# Reshaping a nanobody against a bacterial nucleotidyltransferase

The target is a nucleotidyltransferase from Pseudomonadota, possibly one domain of a larger protein. The site spans helices, strands and loops, mixing hydrophobic and charged side chains.

Target sequence: MALRVPQDKLKKLCRRYHIRKLAVFGSAARGELGPRSDVDLMVEFEPNRAPSLWDAPAVDKAFSALFGNRPVDLVPPEVMRNPYRRRTIARDLKVLYEAK

Starting nanobody: EVQLQASGGGLVQAGGSLRLSCAASGSSIYYYIMAWYRQSPGKERELVAKSIWWGTGYADSVKGRFTISNDAAKNTVDLQMNSLKPEDTAVYYCNARRLSARRGGGGPDNVWGQGTQVTVSS

Residues are numbered sequentially along each chain, without an antibody numbering scheme, and belong to the nanobody unless labelled as the target's. Every structure and binding outcome here came from computation, not experiment. Each design was built on the best so far, called the working design, and compared with it.

## CDR1 and its neighbours in CDR2

The first design was Y30A/G57I. Y30, in CDR1, rested against target P76, E78 and V79, while G57, in CDR2, grazed target L53 and W54. Predicted affinity fell far below that of the starting nanobody. No reliable complex emerged, and either the lost ring or the added bulk could have been responsible.

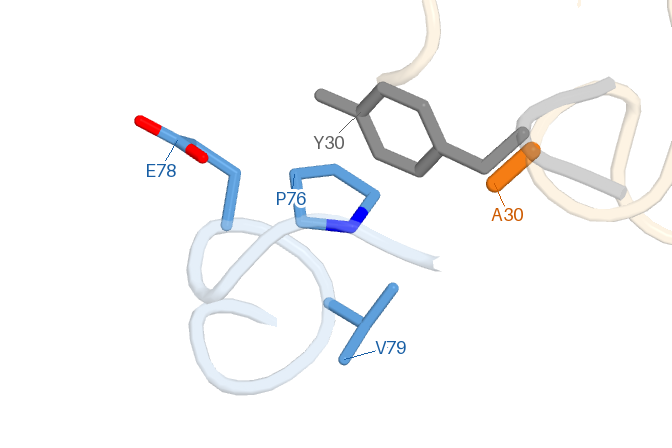
Y30A overlaid on the earlier pose near target P76, E78 and V79, with the old side chain gray, the new one orange and target residues blue. Only one of the repeated predictions is pictured each time, with dashes for its possible hydrogen bonds; a bond that most other predictions lack is treated as absent in the text.

Next came Y31R/I33L/S51Y/W53M. Y31 lay against target D73 and V75, and I33 and S51 brushed target L53. W53 nestled among target V43, F45, L74, V75 and P76, hydrogen-bonding to the L74 backbone. Per the model, binding moved sharply downward, with no dependable pose. Methionine lacks tryptophan's broad ring and hydrogen-bond donor, a plausible cause, though not an isolated one.

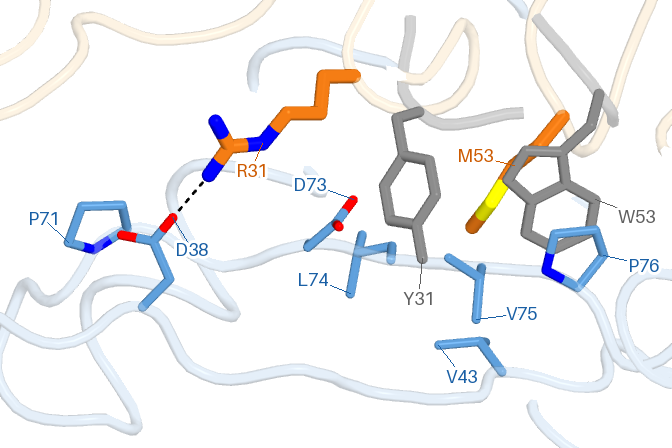
W53M and Y31R, with target residues including V43, D73, L74 and V75.

## The CDR2 turn and CDR3

In G55I/L99E, the glycine had only skimmed target L53, while L99, in CDR3, leaned on target A56, P57 and D60. For this variant, predicted affinity declined steeply, and its placement was uncertain. Glutamate may have been repelled by target D60, or isoleucine may have crowded the turn.

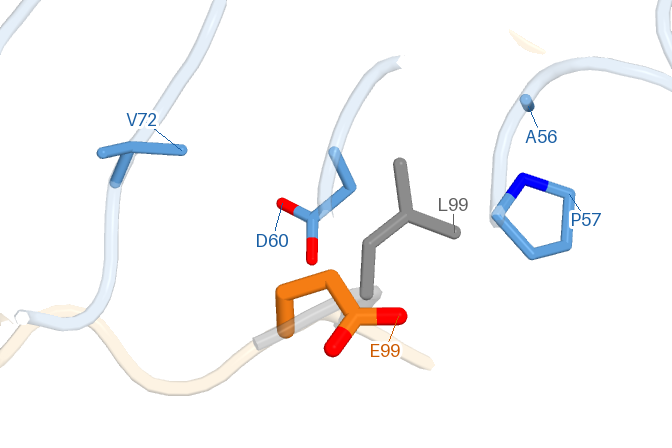
L99E overlaid on the earlier pose, beside target A56, P57 and D60.

G55A/R103E changed the same glycine along with R103, which touched target R36 and P71 and hydrogen-bonded to the backbone of target N69. So edited, the nanobody was predicted to bind more strongly, and this became the working design. A55 settled against target S52 and L53, E103 formed a salt bridge with target R36, and R102 gained contact with target P71. A methyl group filling a gap and an attraction replacing two neighbouring positive charges could both have helped.

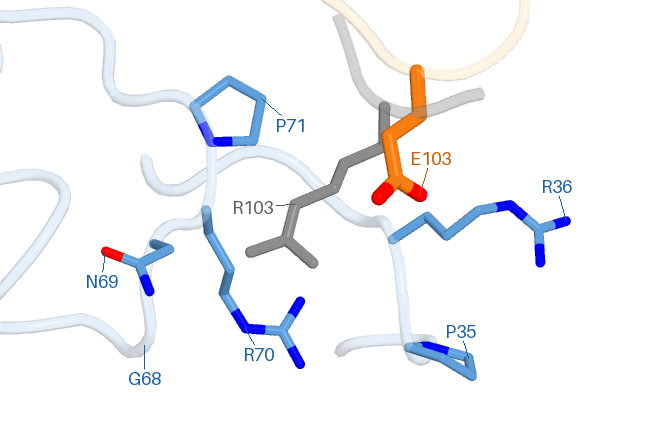
R103E, with target R36, N69 and P71.

## The tryptophan pair

W54D altered a single CDR2 residue. W54 sat among target F45, A50, P51, A56 and L74 and hydrogen-bonded to the P51 backbone. With aspartate there, the modelled hold loosened drastically, and no credible pose remained. The loss belonged to this substitution alone, probably because a small, charged side chain could neither fill the hydrophobic pocket nor donate the hydrogen bond.

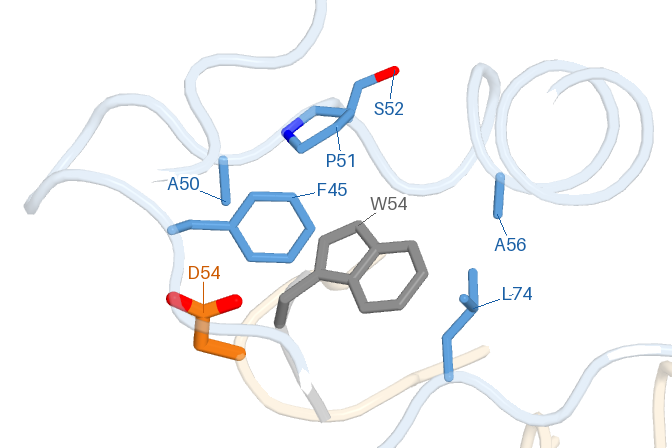
W54D overlaid on the earlier pose, among target F45, A50, P51, A56 and L74.

I33M/S51F/W54I/S100D changed that tryptophan, two residues at the fringe of target L53, and S100, which hydrogen-bonded to target D60 and touched target P71. The affinity prediction showed a large decline from the working design, without a trustworthy complex. Isoleucine may have underfilled the pocket, and the new aspartate risked repelling target D60.

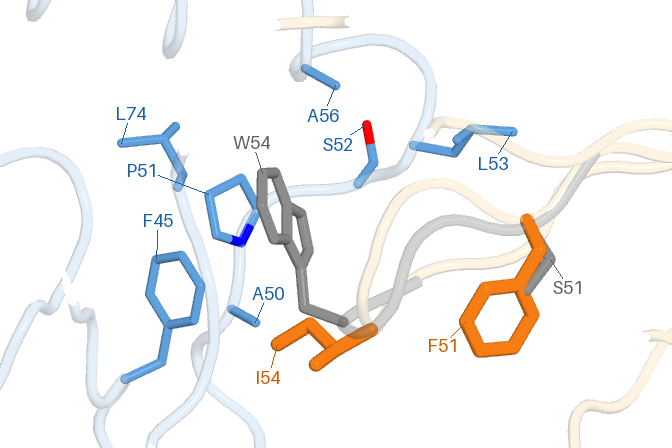
W54I and S51F overlaid on the earlier pose, near target F45, P51, L53 and L74.

W53V/W54Y/A55Y/R102N replaced both tryptophans, the alanine against target S52 and L53, and R102, which in the working design formed salt bridges with target D38 and D73. Computed binding dropped a long way, and the nanobody found no clear seat. With so much packing and charge altered at once, tyrosine's own suitability at position 54 stayed unknown.

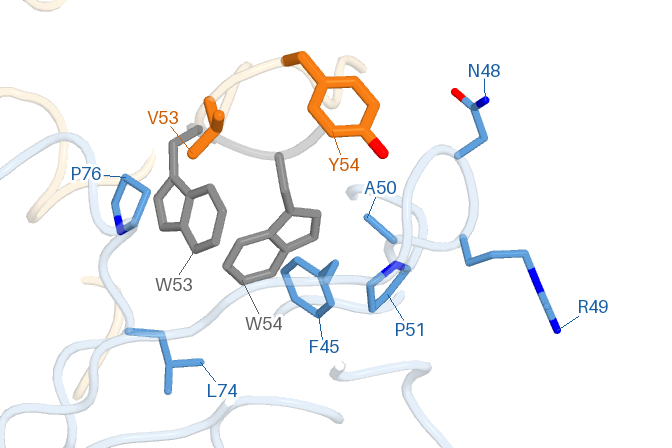
W54Y and W53V overlaid on the earlier pose, near target F45, P51, L74 and P76.

## The CDR1 tyrosines

Y31H/G57W changed the glycine near target L53 and W54, and the tyrosine against target D73 and V75, which now also hydrogen-bonded to target R85. For this variant, predicted affinity declined. H31 hydrogen-bonded to target D73 and W57 met target W54, but Y31's contacts with target V75 and R85 were gone. So were the links from Y30 to target E78, L47 to target W54 and S100 to target D60. The gains apparently did not cover the losses.

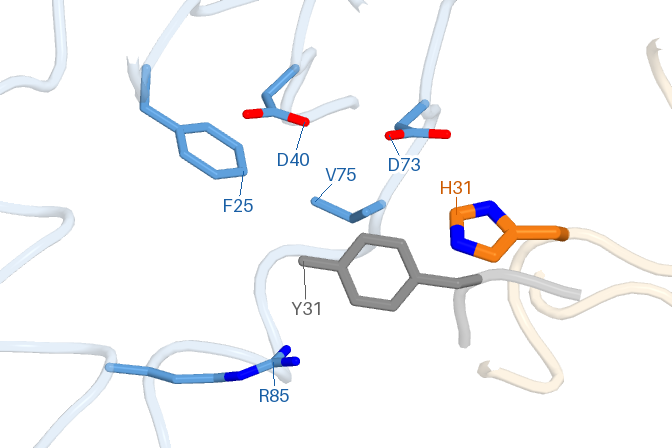
Y31H, with target D73, V75 and R85.

Y30T/Y31W/S51V/I52N replaced both tyrosines, which covered the target surface around D73, V75 and P76, plus S51 and I52 beside target L53. This nanobody was expected to bind far less strongly and could not be placed reliably. A polar asparagine against leucine or an oversized ring at position 31 might explain it, but no substitution could be singled out.

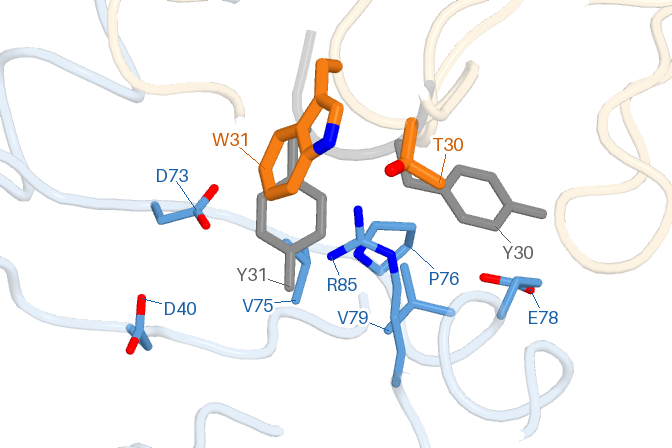
Y31W and Y30T, with target residues including D73, V75, P76 and R85.

## The aromatic core and its polar rim

W54D/S100R changed the pocket tryptophan and the serine bonded to target D60. The predicted hold loosened greatly, leaving no convincing pose. Since W54D had done that alone, the design said little about arginine at position 100.

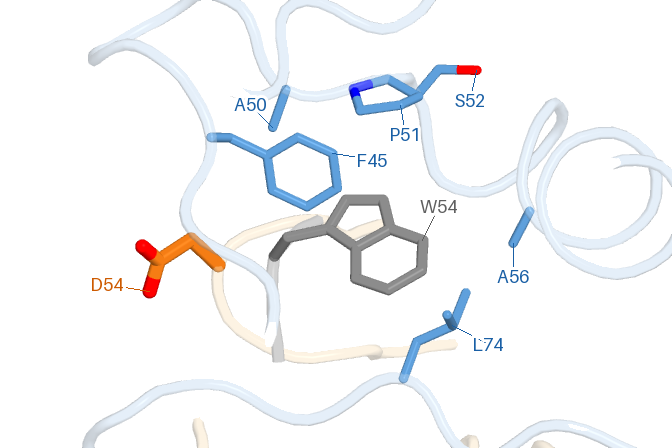
W54D overlaid on the earlier pose, with target F45, P51 and L74.

Y30F/S51A/W53A/A55V altered the tyrosine on target P76, E78 and V79, two residues beside target L53, and the tryptophan bonded to target L74. Predicted affinity was far below the working design's, with the binding mode unresolved. Cutting W53 back to a methyl group was a likely contributor, since it would leave a broad hydrophobic patch uncovered.

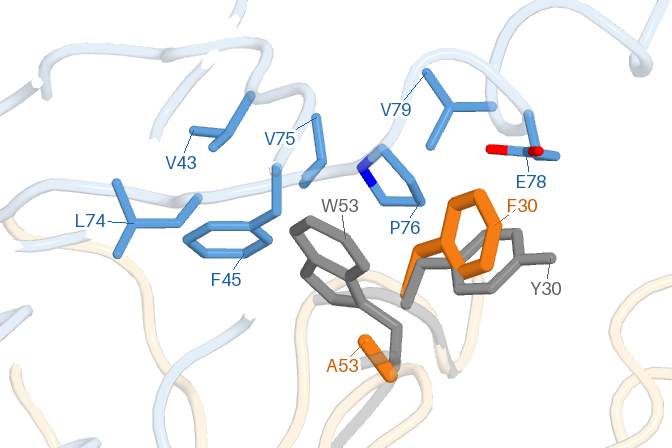
Y30F and W53A overlaid on the earlier pose, near target V43, F45, L74, P76 and V79.

Y30W/L99A/S100R/E103L changed that tyrosine again, both CDR3 residues touching target D60, and the glutamate paired with target R36. Per the model, binding moved steeply downward, and no firm pose resulted. Leucine could not keep the salt bridge and alanine offered the target helix less surface, although the cause remained unclear.

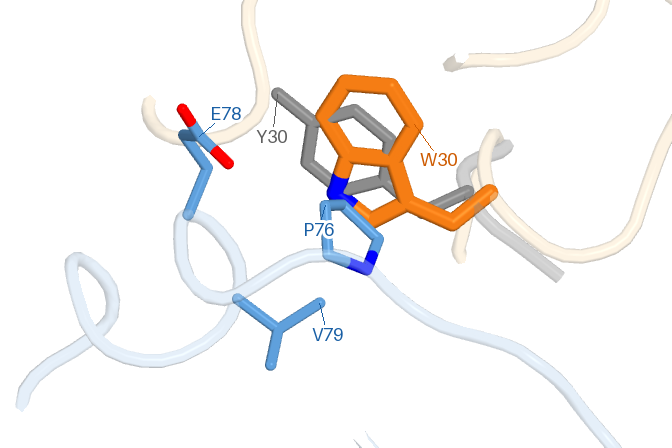
Y30W, with target P76, E78 and V79.

Y58W/R98Q/R102Y/E103K replaced a tyrosine at the edge of target W54 and three salt-bridging residues: R98 with target D73, R102 with target D38 and D73, and E103 with target R36. Computed affinity declined heavily, without a settled complex. Removing two positive charges from an acidic patch while placing lysine near an arginine probably spoiled the charge match.

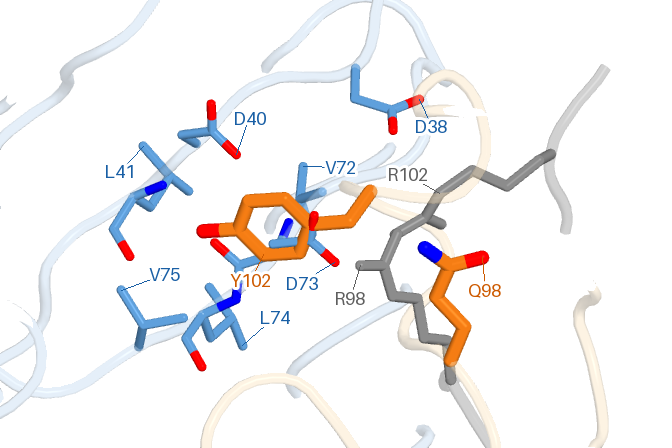
R102Y and R98Q overlaid on the earlier pose, near target D38, D40 and D73.

W54D/T56Y/S100R/E103Y changed the pocket tryptophan, a threonine grazing target L53, and the partners of target D60 and R36. With these substitutions, the nanobody was predicted to bind much more weakly, in no well-defined orientation. W54D could again account for the result, masking the other three.

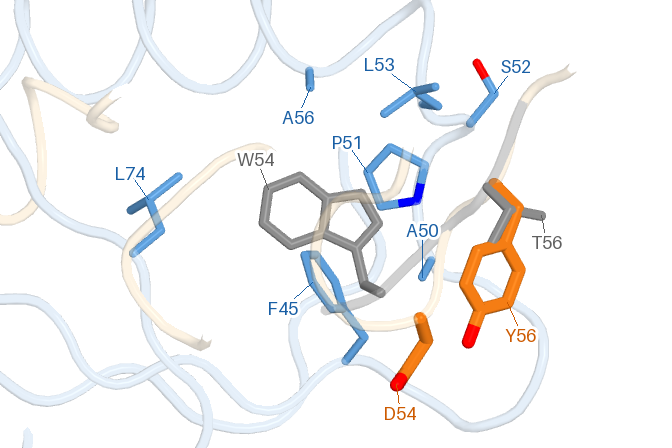
W54D and T56Y overlaid on the earlier pose, near target F45, P51, L53 and L74.

Y31R/G57A/L99V/S100R replaced the tyrosine on target D73, V75 and R85, the glycine near target L53 and W54, and the two residues beside target D60. The modelled hold tightened, making this the working design. R31 formed a salt bridge with target D73, and R100 formed one with target D60 while touching target K61. V99 stayed against target A56 and P57, and A57 just reached target L53.

Elsewhere, Y30 traded target E78 for V75 and a hydrogen bond to R85, I33 took over from I52 against target L53, and L47 left target W54. Pairing arginines with aspartates probably helped, though neither was tested alone. Both had appeared in much weaker predictions, suggesting that their companions had mattered there.

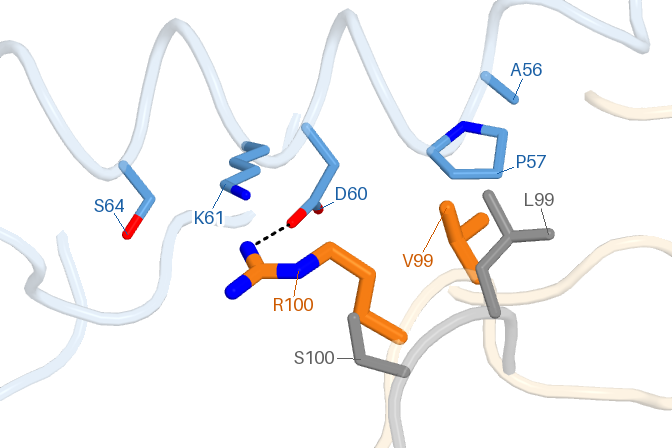
S100R and L99V, with the old binder overlaid on the new pose, beside target A56, P57, D60, K61 and S64.

## Around target V75 and L53

Y30F/I52A changed the tyrosine now lying on target V75, P76 and V79 and bonded to target R85, plus an isoleucine only lightly touching target L53 and A56. The affinity prediction fell far short of the working design, with no reliable pose. Phenylalanine lacks the hydrogen-bonding hydroxyl, and I52 may have braced the neighbouring tryptophans, so either loss could have mattered.

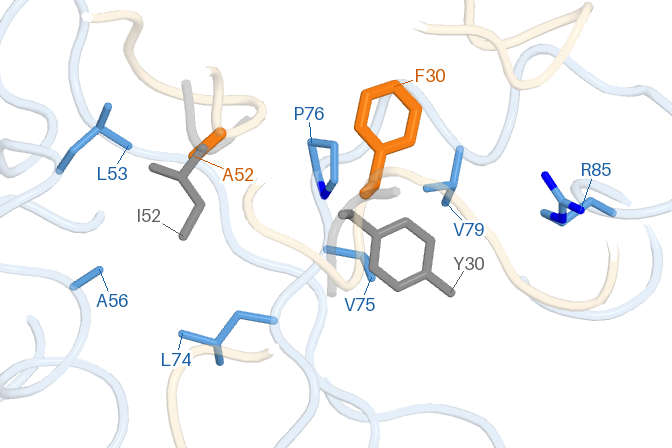
Y30F and I52A, with target residues including L53, V75, P76 and R85.

Y30T changed the same tyrosine by itself. Per the model, binding moved upward, and the substitution joined the working design. T30 hydrogen-bonded to target D73 and touched target V75. R31 gained a salt bridge to target D38, I52 returned to target L53, and framework A72 met target P76, while R102 lost its bridge to target D73. A compact side chain with a hydroxyl seemed to let the nanobody settle differently. The earlier decline involving Y30T probably reflected its accompanying substitutions or the different background.

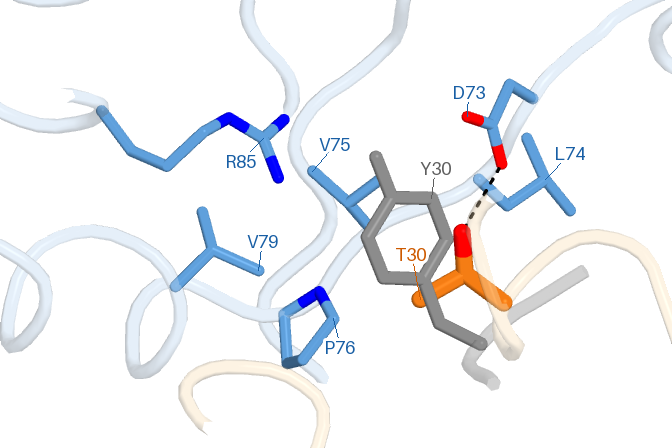
Y30T, with target residues including D73, V75, P76 and R85.

I33E/S51D changed the isoleucine resting on target L53 and the serine at that leucine's edge. Predicted affinity declined sharply, and no believable complex formed. Two negative charges beside a hydrophobic side chain were probably costly to shield from water.

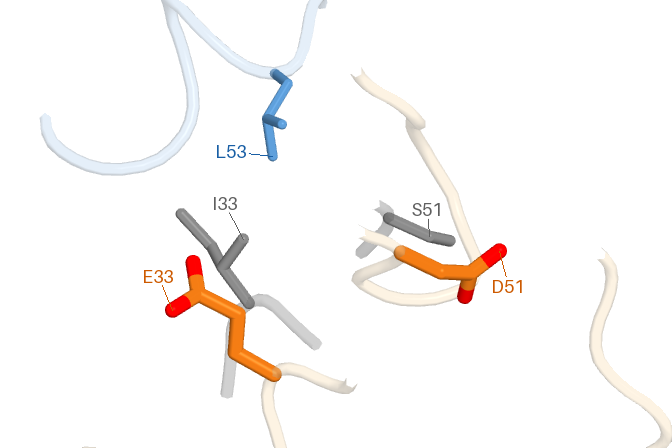
I33E and S51D, with target L53.

## What this target wants

The best design overall carried Y30T/Y31R/G55A/G57A/L99V/S100R/R103E. It was predicted to bind far better than the starting nanobody, with a confidently modelled interface.

Final nanobody: EVQLQASGGGLVQAGGSLRLSCAASGSSITRYIMAWYRQSPGKERELVAKSIWWATAYADSVKGRFTISNDAAKNTVDLQMNSLKPEDTAVYYCNARRVRAREGGGGPDNVWGQGTQVTVSS

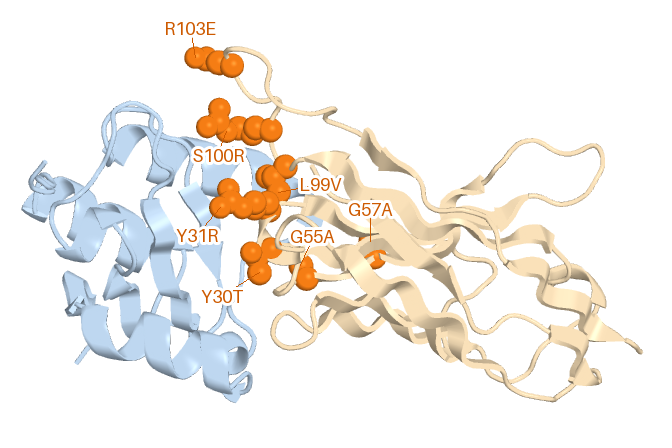
The whole final complex, with the target pale blue, the nanobody pale orange and side chains that differ from the start as orange spheres.

The predictions favor keeping W53 and W54, whose rings covered the hydrophobic surface around target F45 and L74 and hydrogen-bonded to the target backbone. Every design replacing either fared far worse, though only W54D was tested alone. Around target L53, they favor hydrophobic I33 and I52 and a small alanine at 55, with alanine also tolerated at 57.

At the rim, they favor arginines at 31, 100 and 102, facing target D38, D60 and D73, a modest hydrophobic residue at 99, and threonine at 30, the only gain traced to a single substitution. E103 paired with target R36 when introduced, but was not among the final contacts, so its value is less certain.

The predictions argue against acidic residues near target L53, D60 or the tryptophan pocket, against stripping CDR3 of the arginines facing target aspartates, and against bulky residues at 51, 55 or 57. Most of these warnings rest on combined substitutions, so they are tendencies to test.